# Substitutions in a minibinder against a bacterial N-acetyltransferase

The target is the [ribosomal protein bS18]-alanine N-acetyltransferase of a Gammaproteobacteria bacterium. The site runs from an N-terminal patch, over a short helix and the loop after it, onto a sheet that displays both hydrophobic and charged side chains.

Target sequence: MNIRLSSLDDISAIIAIEQATNETPWTKEQFISSMEAGHYSNVMELKKSVIGFSIFSLIVPEAHLLNIALLHEHQGKGLGRNLLEHTAFQSKTLGAKILFLEVRVSNKKAIRLYESMGFVKDAIRANYYSGKLKEDALLMSLKL

The binder is an 84-residue minibinder with three helices.

Starting sequence: MLTYQLMLRETAILNDPGSTAEERRRAYRELARLTERSIRVHHRMLRSASGHQRDILRRGIVIYKFRLRAIRRAAAEDAARAAQ

The two are predicted to dock like this:
């Protein structure tokens, strides 16, 4: 298992994972814009196959996790935690003092994971997520 | 190369004691260009962003504009030292 910074060659794999795992996936244009804006991106590899990714914005002293995903068949094995821990460590190494994220209030599994890593609940944003039913976002942060 | 990789490369040149004045001048110019482009892309993304994403993008624009001024000031100071 390896986690590394993304290259342009990874974009197709990242899009495929996003489409397979997100109800409202980012478009190719959103990924390209994010990369052009200077956001950081990692991929998780298992046996030379890309199985997950993370994207974060770094505006020192803040980092903001913008997207994180892991293929369903690789979930529930601690790999999501490893990917997020690597992302947090990388943010800290680059000068961030705090890492923010947003999560659907209904996503209790993700919230429990984030709390187990030391993330604390900051605020709720009403009707933040679109889709079939609008849903509130929970804003969380981790002191680095 | 992705934008953050390019920015890291130019920063490494500026931090390398072995870099020549010309190499440093080119690195400052490239950092300024990349920072200007990032600001433009942030404005473009802001047109379709909502919620907390808008807040993140707005903060990014403010900080990147501050960085751009700092880059230009550092470049001018470096050029003055190299001319002596």
């Amino acid at each position: 298992m390896n986690i590394r910074l993304s290259s342009l060659d990874d974009i197709s794999a990242i899009i495929a994972i996003e489409q397979a795992t997100n109800e409202t996936p980012w478009t190719k244009e959103q990924f390209i814009s994010s990369m052009e804006a200077g956001h950081y991106s990692n991929v998780m590899e298992l046996k030379k196959s890309v199985i997950g990714f993370s994207i974060f914005s770094l505006i020192v002293p803040e980092a903001h996790l913008l997207n994180i995903a892991l293929l369903h068949e690789h979930q529930g094995k601690g790999l999501g935690r490893n990917l997020l821990e690597h992302t947090a460590f990388q943010s800290k190494t680059l000068g961030a003092k705090i890492l923010f994220l947003e999560v659907r209030v209904s996503n209790k599994k993700a919230i429990r994971l984030y709390e187990s890593m030391g993330f604390v609940k900051d605020a709720i944003r009403a009707n933040y997520y679109s889709g079939k039913l609008k849903e509130d976002a929970l804003l969380m942060s981790l002191k680095l | 190369m992705l934008t953050y990789q390019l920015m890291l490369r130019e920063t490494a040149i500026l931090n390398d004691p072995g870099s020549t004045a010309e190499e440093r001048r080119r690195a400052y110019r490239e950092l300024a260009r990349l920072t200007e482009r990032s600001i433009r892309v942030h404005h473009r993304m802001l047109r379709s962003a909502s919620g907390h994403q808008r807040d993140i993008l707005r903060r990014g624009i403010v900080i990147y504009k501050f960085r751009l001024r700092a880059i230009r000031r550092a470049a001018a100071e470096d050029a003055a030292r190299a001319a002596q």

All the structures and binding effects described here come from computation, and none has been measured.

In the starting model, the binder's N-terminus and helix 1 lie against target Leu5 to Leu8 and the region around target Tyr40. Helix 2 crosses target Ser33, Glu36 and Ala37, while helix 3 reaches target Ile59, Glu62, Glu102 and Arg125 on the sheet. Each design is made from, and compared with, the best one so far, called the reference.

1. The first design carries Val41Leu in binder helix 2, where the valine rests against target Glu36 and Ala37. The substitution probably leaves the binder holding the target less tightly, and the starting sequence remains the reference. The complex cannot be modelled reliably, so there are no leucine contacts to inspect. One possibility is that the longer side chain fits poorly where the two helices meet.

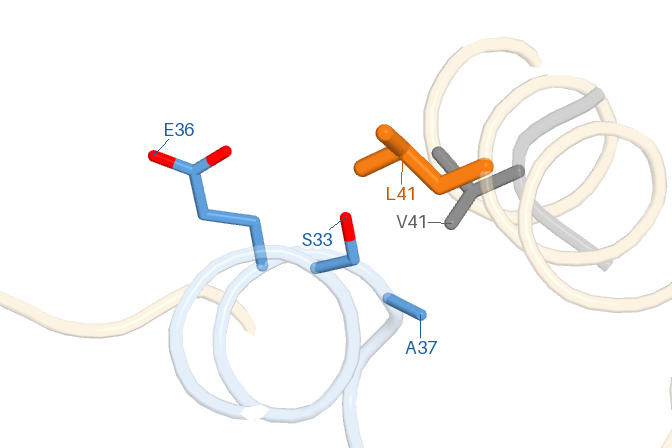
Binder Val41Leu beside target Ser33, Glu36 and Ala37, with the old side chain in gray, the new one in orange and target residues in blue. These views use one predicted model apiece and draw its polar contacts as dashes; the text counts only contacts that most of the models share.

2. Tyr4Phe removes a hydroxyl from helix 1. The tyrosine lies against target Leu5 and Tyr40 and hydrogen-bonds to the backbone of target Ser6 and Ser41. In the prediction, the binder becomes stickier toward the target, and this design becomes the reference. The phenylalanine keeps Leu5 and Tyr40 and also packs against target His39 and Ser41, while binder Thr3 trades its hydrogen bond to the backbone of target Glu36 for a packing contact. The ring seems to be what matters here, and the hydroxyl's bonds may not repay the cost of taking it out of water.

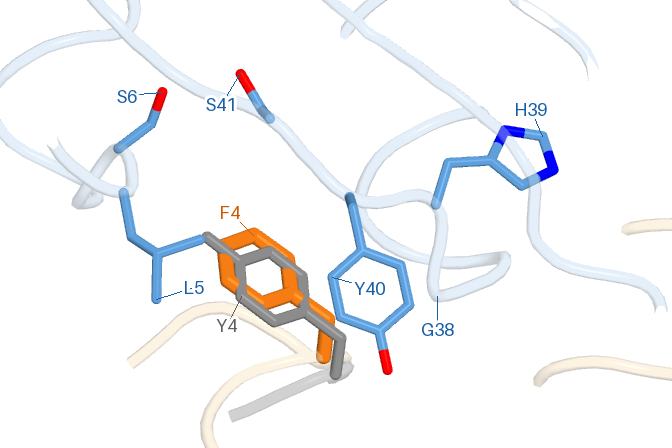
Binder Tyr4Phe among target Leu5, Ser6, His39, Tyr40 and Ser41.

3. Phe4Arg puts a charged side chain in place of the ring that contacts target Leu5, His39, Tyr40 and Ser41. Relative to the reference, the predicted interaction is far weaker, so Phe4 stays. No dependable binding mode emerges. Presumably a flexible cation cannot reproduce the ring's packing, and none of those neighbours offers it an acidic partner.

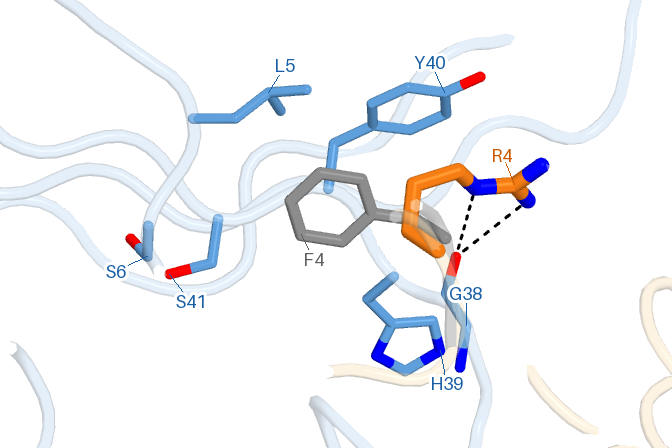
Binder Phe4Arg with target Leu5, Ser6 and Gly38 to Ser41.

4. Leu2Lys and Phe4Met come together. Leu2, in the binder's N-terminal loop, touches target Ser6, Ser7, Leu8 and Met35, next to the Phe4 site at target Leu5 and Tyr40. Introduced into the reference, the pair produces a large loss in computed binding and is dropped. The binder's placement is now uncertain. Adding charge at one hydrophobic contact and removing the ring from the other could both hurt, but their effects cannot be separated.

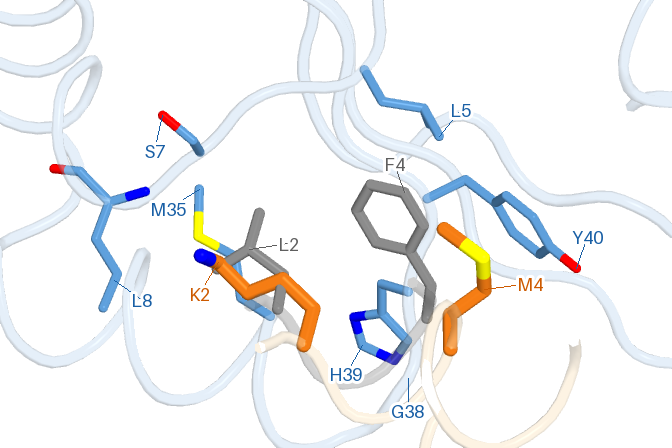
Binder Leu2Lys and Phe4Met near target Leu5, Ser7, Leu8, Met35 and Tyr40.

5. Arg59Asp reverses a charge in helix 3, where the arginine forms a salt bridge with target Glu62 and a hydrogen bond with target His64. With aspartate in place, the binder is expected to bind far more loosely, and Arg59 is retained. The model gives no trustworthy arrangement of the two chains. The likely cause is that aspartate both removes the salt bridge and brings a negative charge near Glu62.

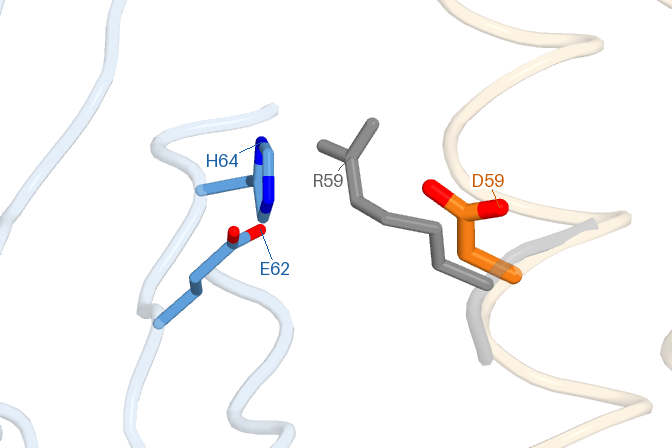
Binder Arg59Asp with target Glu62 and His64.

6. Ile56Val trims one carbon from a helix 3 residue that leans on target His64. The substitution is predicted to be roughly affinity-neutral, and the reference keeps its isoleucine. Valine still reaches His64, and elsewhere binder Leu2 picks up target Ile11. In this setting, either branched side chain appears to do the job.

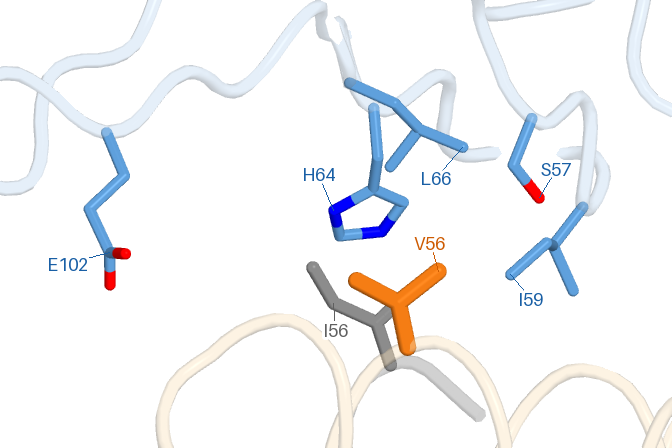
Binder Ile56Val amid target Ser57, Ile59, His64, Leu66 and Glu102.

7. This design combines Leu2Met with Leu8Asn. Binder Leu2 contacts target Ser6, Ser7, Leu8 and Met35, whereas the binder's own Leu8, in helix 1, only grazes target Tyr40. The pair is predicted to leave the binder less tightly bound and is not kept. Both new residues retain their predecessors' partners. Binder Thr3 regains its bond to the backbone of target Glu36, and binder Phe4 loses target Ser41. These small shifts do not clearly explain the result or assign it to either substitution.

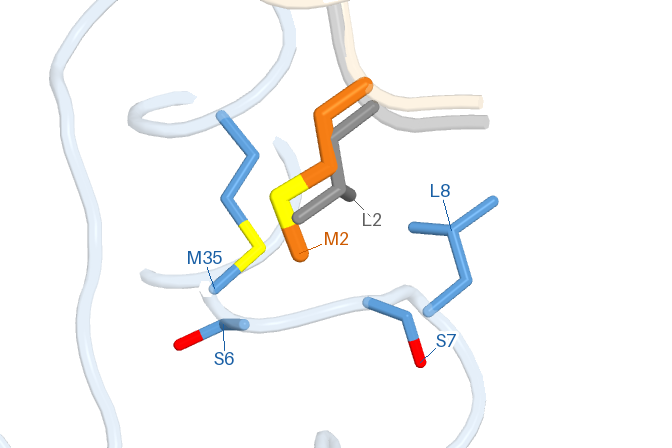
Binder Leu2Met against target Ser6, Ser7, Leu8 and Met35.

8. His52Tyr enlarges a ring at the start of helix 3. The histidine hydrogen-bonds to target Glu102 and Arg125 and packs against both, as well as target Leu139. As modelled, the substitution renders the binder stickier toward the target, and it joins Phe4 in the reference. The tyrosine hydrogen-bonds to target His64, contacts target His64, Leu101, Glu102, Tyr128 and Leu139, and bonds to Tyr128 through its own backbone. Binder Thr3 loses its packing with target Glu36. The longer ring probably spans this part of the sheet better, adding surface while still offering a polar tip.

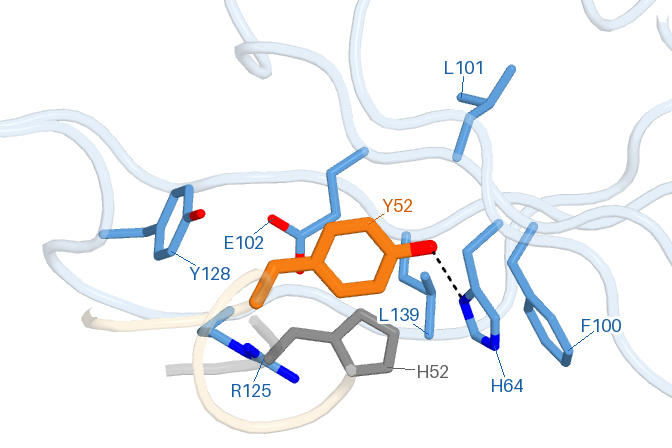
Binder His52Tyr among target His64, Phe100, Leu101, Glu102, Arg125, Tyr128 and Leu139.

9. Ile56Val is now made with Tyr52 one helical turn away, and here the isoleucine touches both target His64 and Leu66. Relative to the reference, the computed interaction is stronger, so Val56 is carried forward. Valine keeps both partners, and binder Tyr52 loses its packing against target Tyr128, so the contacts alone do not explain the gain. Because the same substitution was about neutral beside His52, a reasonable inference is that the smaller residue suits the bulkier neighbour.

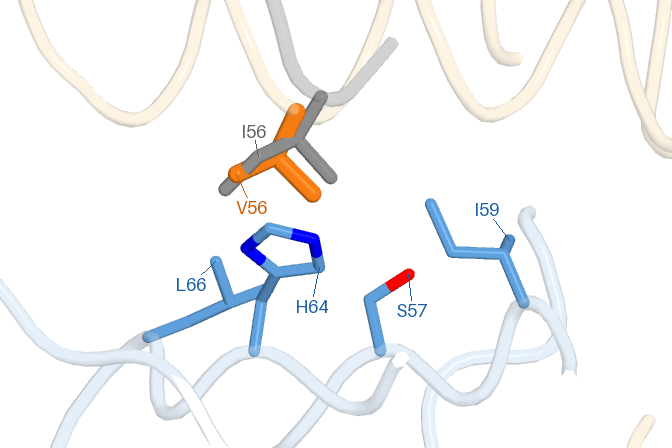
Binder Ile56Val with target Ser57, Ile59, His64 and Leu66.

10. Phe4Val and Val56Ala shrink two side chains at once. In the current reference, Phe4 sits against target Leu5 and Tyr40, and Val56 against target His64 and Leu66. Together they produce a large loss in predicted binding, and neither is kept. Val4 touches target Gly38 and Tyr40 but misses Leu5, and Ala56 keeps only His64. Binder Leu2 also comes away from target Ser6, Ser7 and Leu8. Lost hydrophobic packing probably outweighs the contacts gained elsewhere, though each substitution's share is unknown.

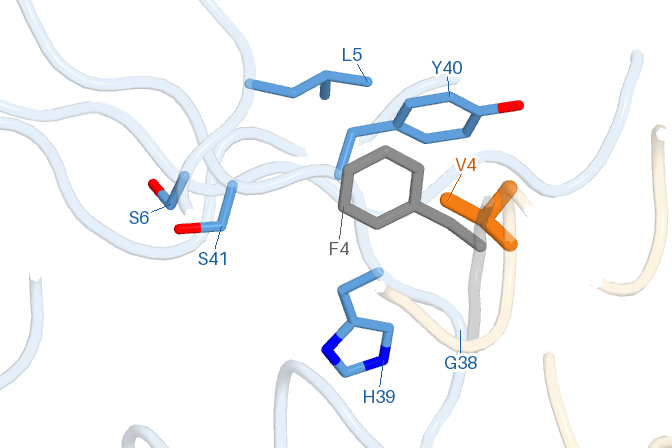
Binder Phe4Val near target Leu5, Ser6, Gly38 and Tyr40.

11. His42Tyr alters a helix 2 residue that rests on target Ala37. With the tyrosine installed, the binder is predicted to bind far more loosely, so the reference stands. Tyr42 keeps Ala37, reaches target Ile59 and hydrogen-bonds to target His39. However, binder Met45 loses target Ser34, and binder Tyr52, while gaining target Arg125, loses target Leu101 and its bond to the backbone of target Phe100. The larger ring may win its local contacts by displacing other parts of the interface.

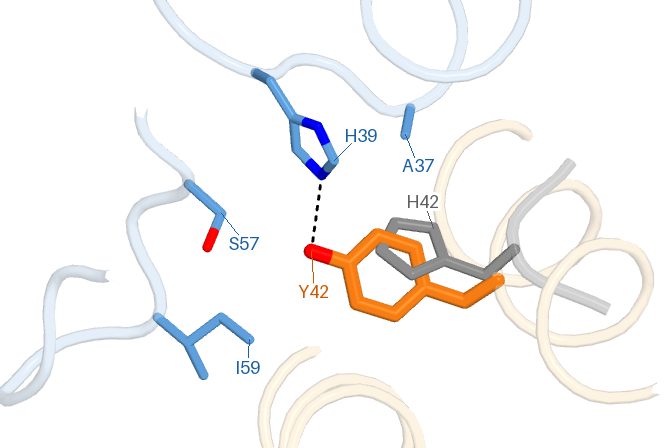
Binder His42Tyr with target Ala37, His39, Ser57 and Ile59.

12. Leu2Met is paired with Gly60Met. Leu2 lies on target Ser6, Ser7, Leu8 and Met35, and Gly60, in helix 3, just brushes target Ile59. The combination is computed to be strongly affinity-reducing and is discarded. Met60 packs against target Ser57 and Ile59, but Met2 retains only Met35. New contacts from binder Thr3, Phe4 and His42 suggest that the binder has shifted, perhaps to accommodate the bulk at position 60. Neither substitution is tested alone, so the cause stays open.

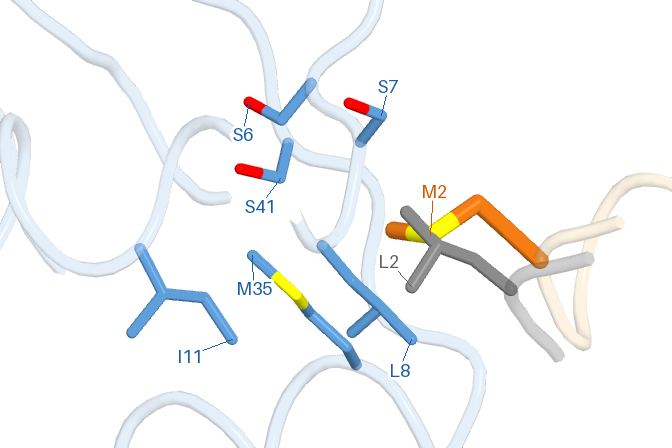
Binder Leu2Met near target Ser6, Ser7, Leu8, Ile11 and Met35.

13. Val41Arg replaces the helix 2 valine, which now contacts target Ser33, Glu36 and Ala37. The binder is expected to hold the target far less tightly, and Val41 stays. Arginine keeps those partners and forms a salt bridge with Glu36, but binder Arg44 loses its own bridge to that glutamate, so the new pairing seems merely to replace an existing one. Taken with Val41Leu, this suggests that the position prefers a compact side chain.

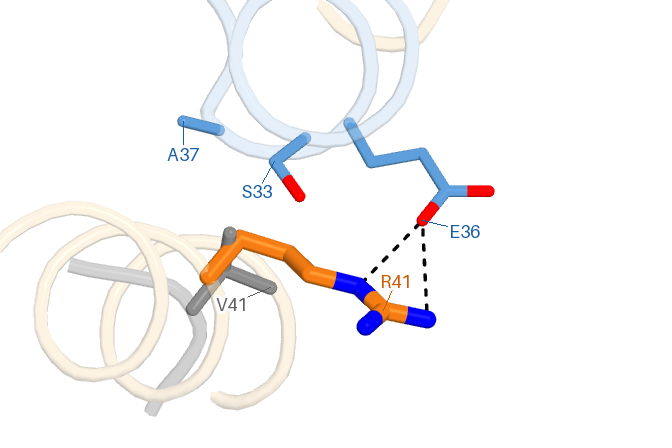
Binder Val41Arg beside target Ser33, Glu36 and Ala37.

14. Met7Phe in helix 1 and Phe66Leu in helix 3 change two residues that make no persistent contact with the target. In the model, the pair makes the binder stickier, and both enter the reference. Neither new side chain engages the target consistently, so the contacts offer no explanation. An effect on the binder's own packing is possible, but it cannot be credited to either substitution individually.

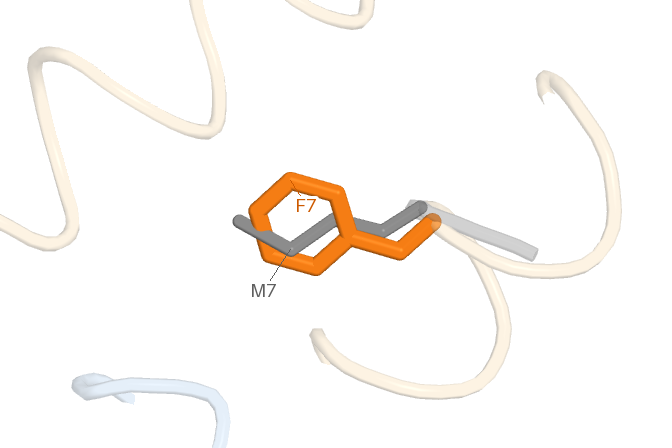
Binder Met7Phe, with no target residue close enough to be drawn.

15. His42Tyr is made in the reference that now carries Phe7 and Leu66, where the histidine still lies against target Ala37. The predicted interaction is again far weaker, and His42 is retained. The tyrosine contacts target Ala37, His39 and Ile59 and hydrogen-bonds to His39. Despite some added packing elsewhere, binder Arg37 loses its salt bridge with target Glu36, binder Met45 leaves target Ser34, and binder Tyr52 loses its bond to target His64. As before, the cost appears to fall on other residues.

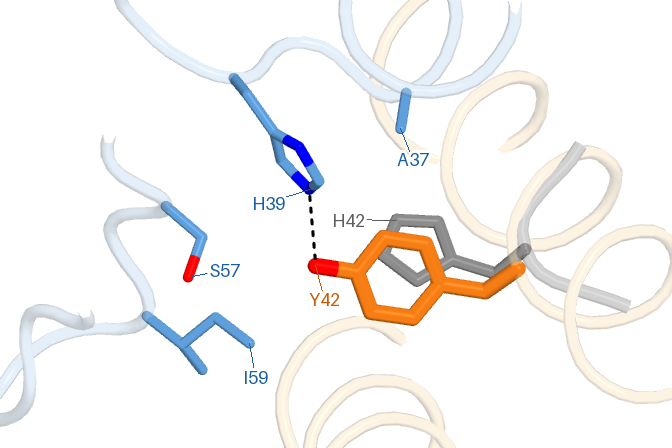
Binder His42Tyr among target Ala37, His39, Ser57 and Ile59.

16. Ser50Asp adds a negative charge to the loop before helix 3, where the serine has only a glancing contact with target Ser130. It produces essentially no net change in predicted binding, and the reference keeps Ser50. The aspartate is just as peripheral. Elsewhere, binder Phe4 gains target Ser6 and binder Arg37 loses its bridge to target Glu36. Position 50 probably lies too near the rim for this exchange to matter much.

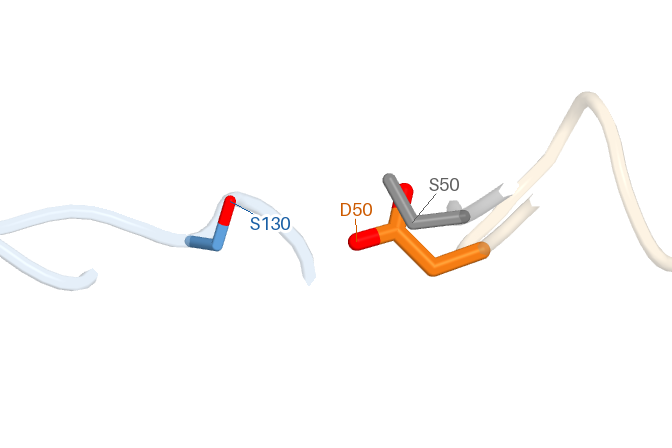
Binder Ser50Asp near target Ser130.

17. Arg25Ala and His42Tyr are both in helix 2. Arg25 has no lasting contact with the target, and His42 rests on target Ala37. With both substitutions, the binder is expected to bind far more loosely, and the reference is unchanged. Ala25 also lacks a regular partner, while Tyr42 keeps Ala37 and hydrogen-bonds to target His39. Binder Arg37, Met45 and Tyr52 lose the same interactions as in design 15. Since His42Tyr alone twice gave a large predicted loss, it is probably sufficient to explain this one.

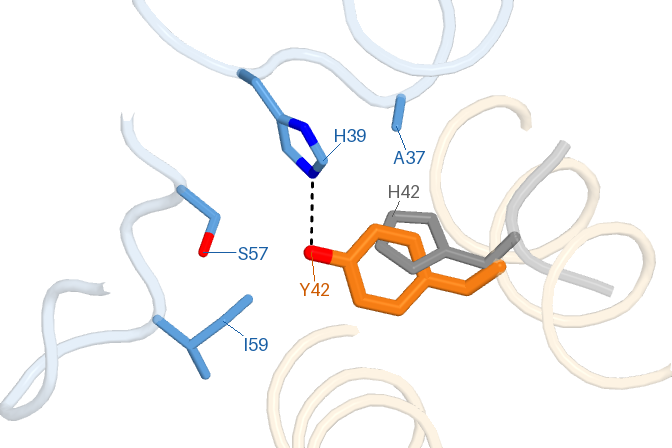
Binder His42Tyr alongside target Ala37, His39, Ser57 and Ile59.

The best design overall is design 14, which carries Tyr4Phe, Met7Phe, His52Tyr, Ile56Val and Phe66Leu. It is predicted to bind far better than the starting sequence, and its interface is modelled with confidence.

Final sequence: MLTFQLFLRETAILNDPGSTAEERRRAYRELARLTERSIRVHHRMLRSASGYQRDVLRRGIVIYKLRLRAIRRAAAEDAARAAQ

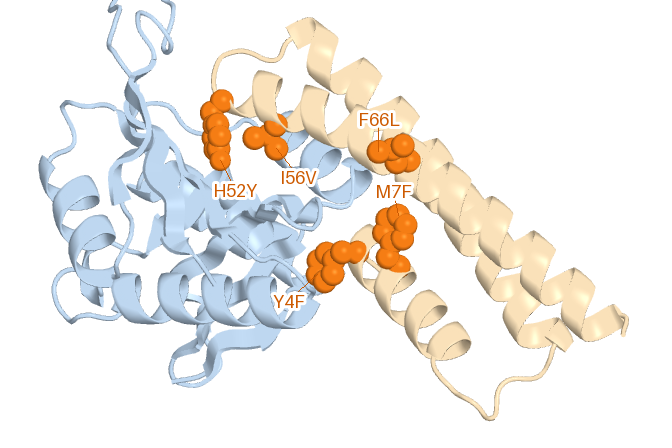
The whole final complex, with the target in pale blue, the binder in pale orange and the side chains that differ from the start as orange spheres.

The predictions favor a binder that engages three parts of this target together. At the N-terminal patch, they favor phenylalanine at binder position 4, against target Leu5 and Tyr40, over either tyrosine or arginine. Leucine at position 2 covers target Leu8 and Met35, and every design that replaces it fares worse, although always with a second substitution present.

Along the target's short helix, the models prefer compact Val41 and modestly sized His42 around target Ala37. Binder Arg37 and Arg44 already pair with target Glu36, and binder Met45 covers target Ser33 and Ser34. On the sheet, they favor tyrosine at position 52, reaching target His64, with a small branched valine beside it at 56. Complementary charges flank this pair, binder Asp55 facing target Arg125 and binder Arg59 facing target Glu62, while binder Ile63 and Tyr64 cover target Ile59. Binder Phe7 and Leu66 are favored as a pair, for reasons the interface does not reveal.

The predictions argue against an acid at position 59, longer side chains at 41, tyrosine at 42, and shrinking positions 4 and 56 together. Larger residues that gain a local contact repeatedly lose others nearby, so a substitution is best judged by what happens across the whole modelled interface.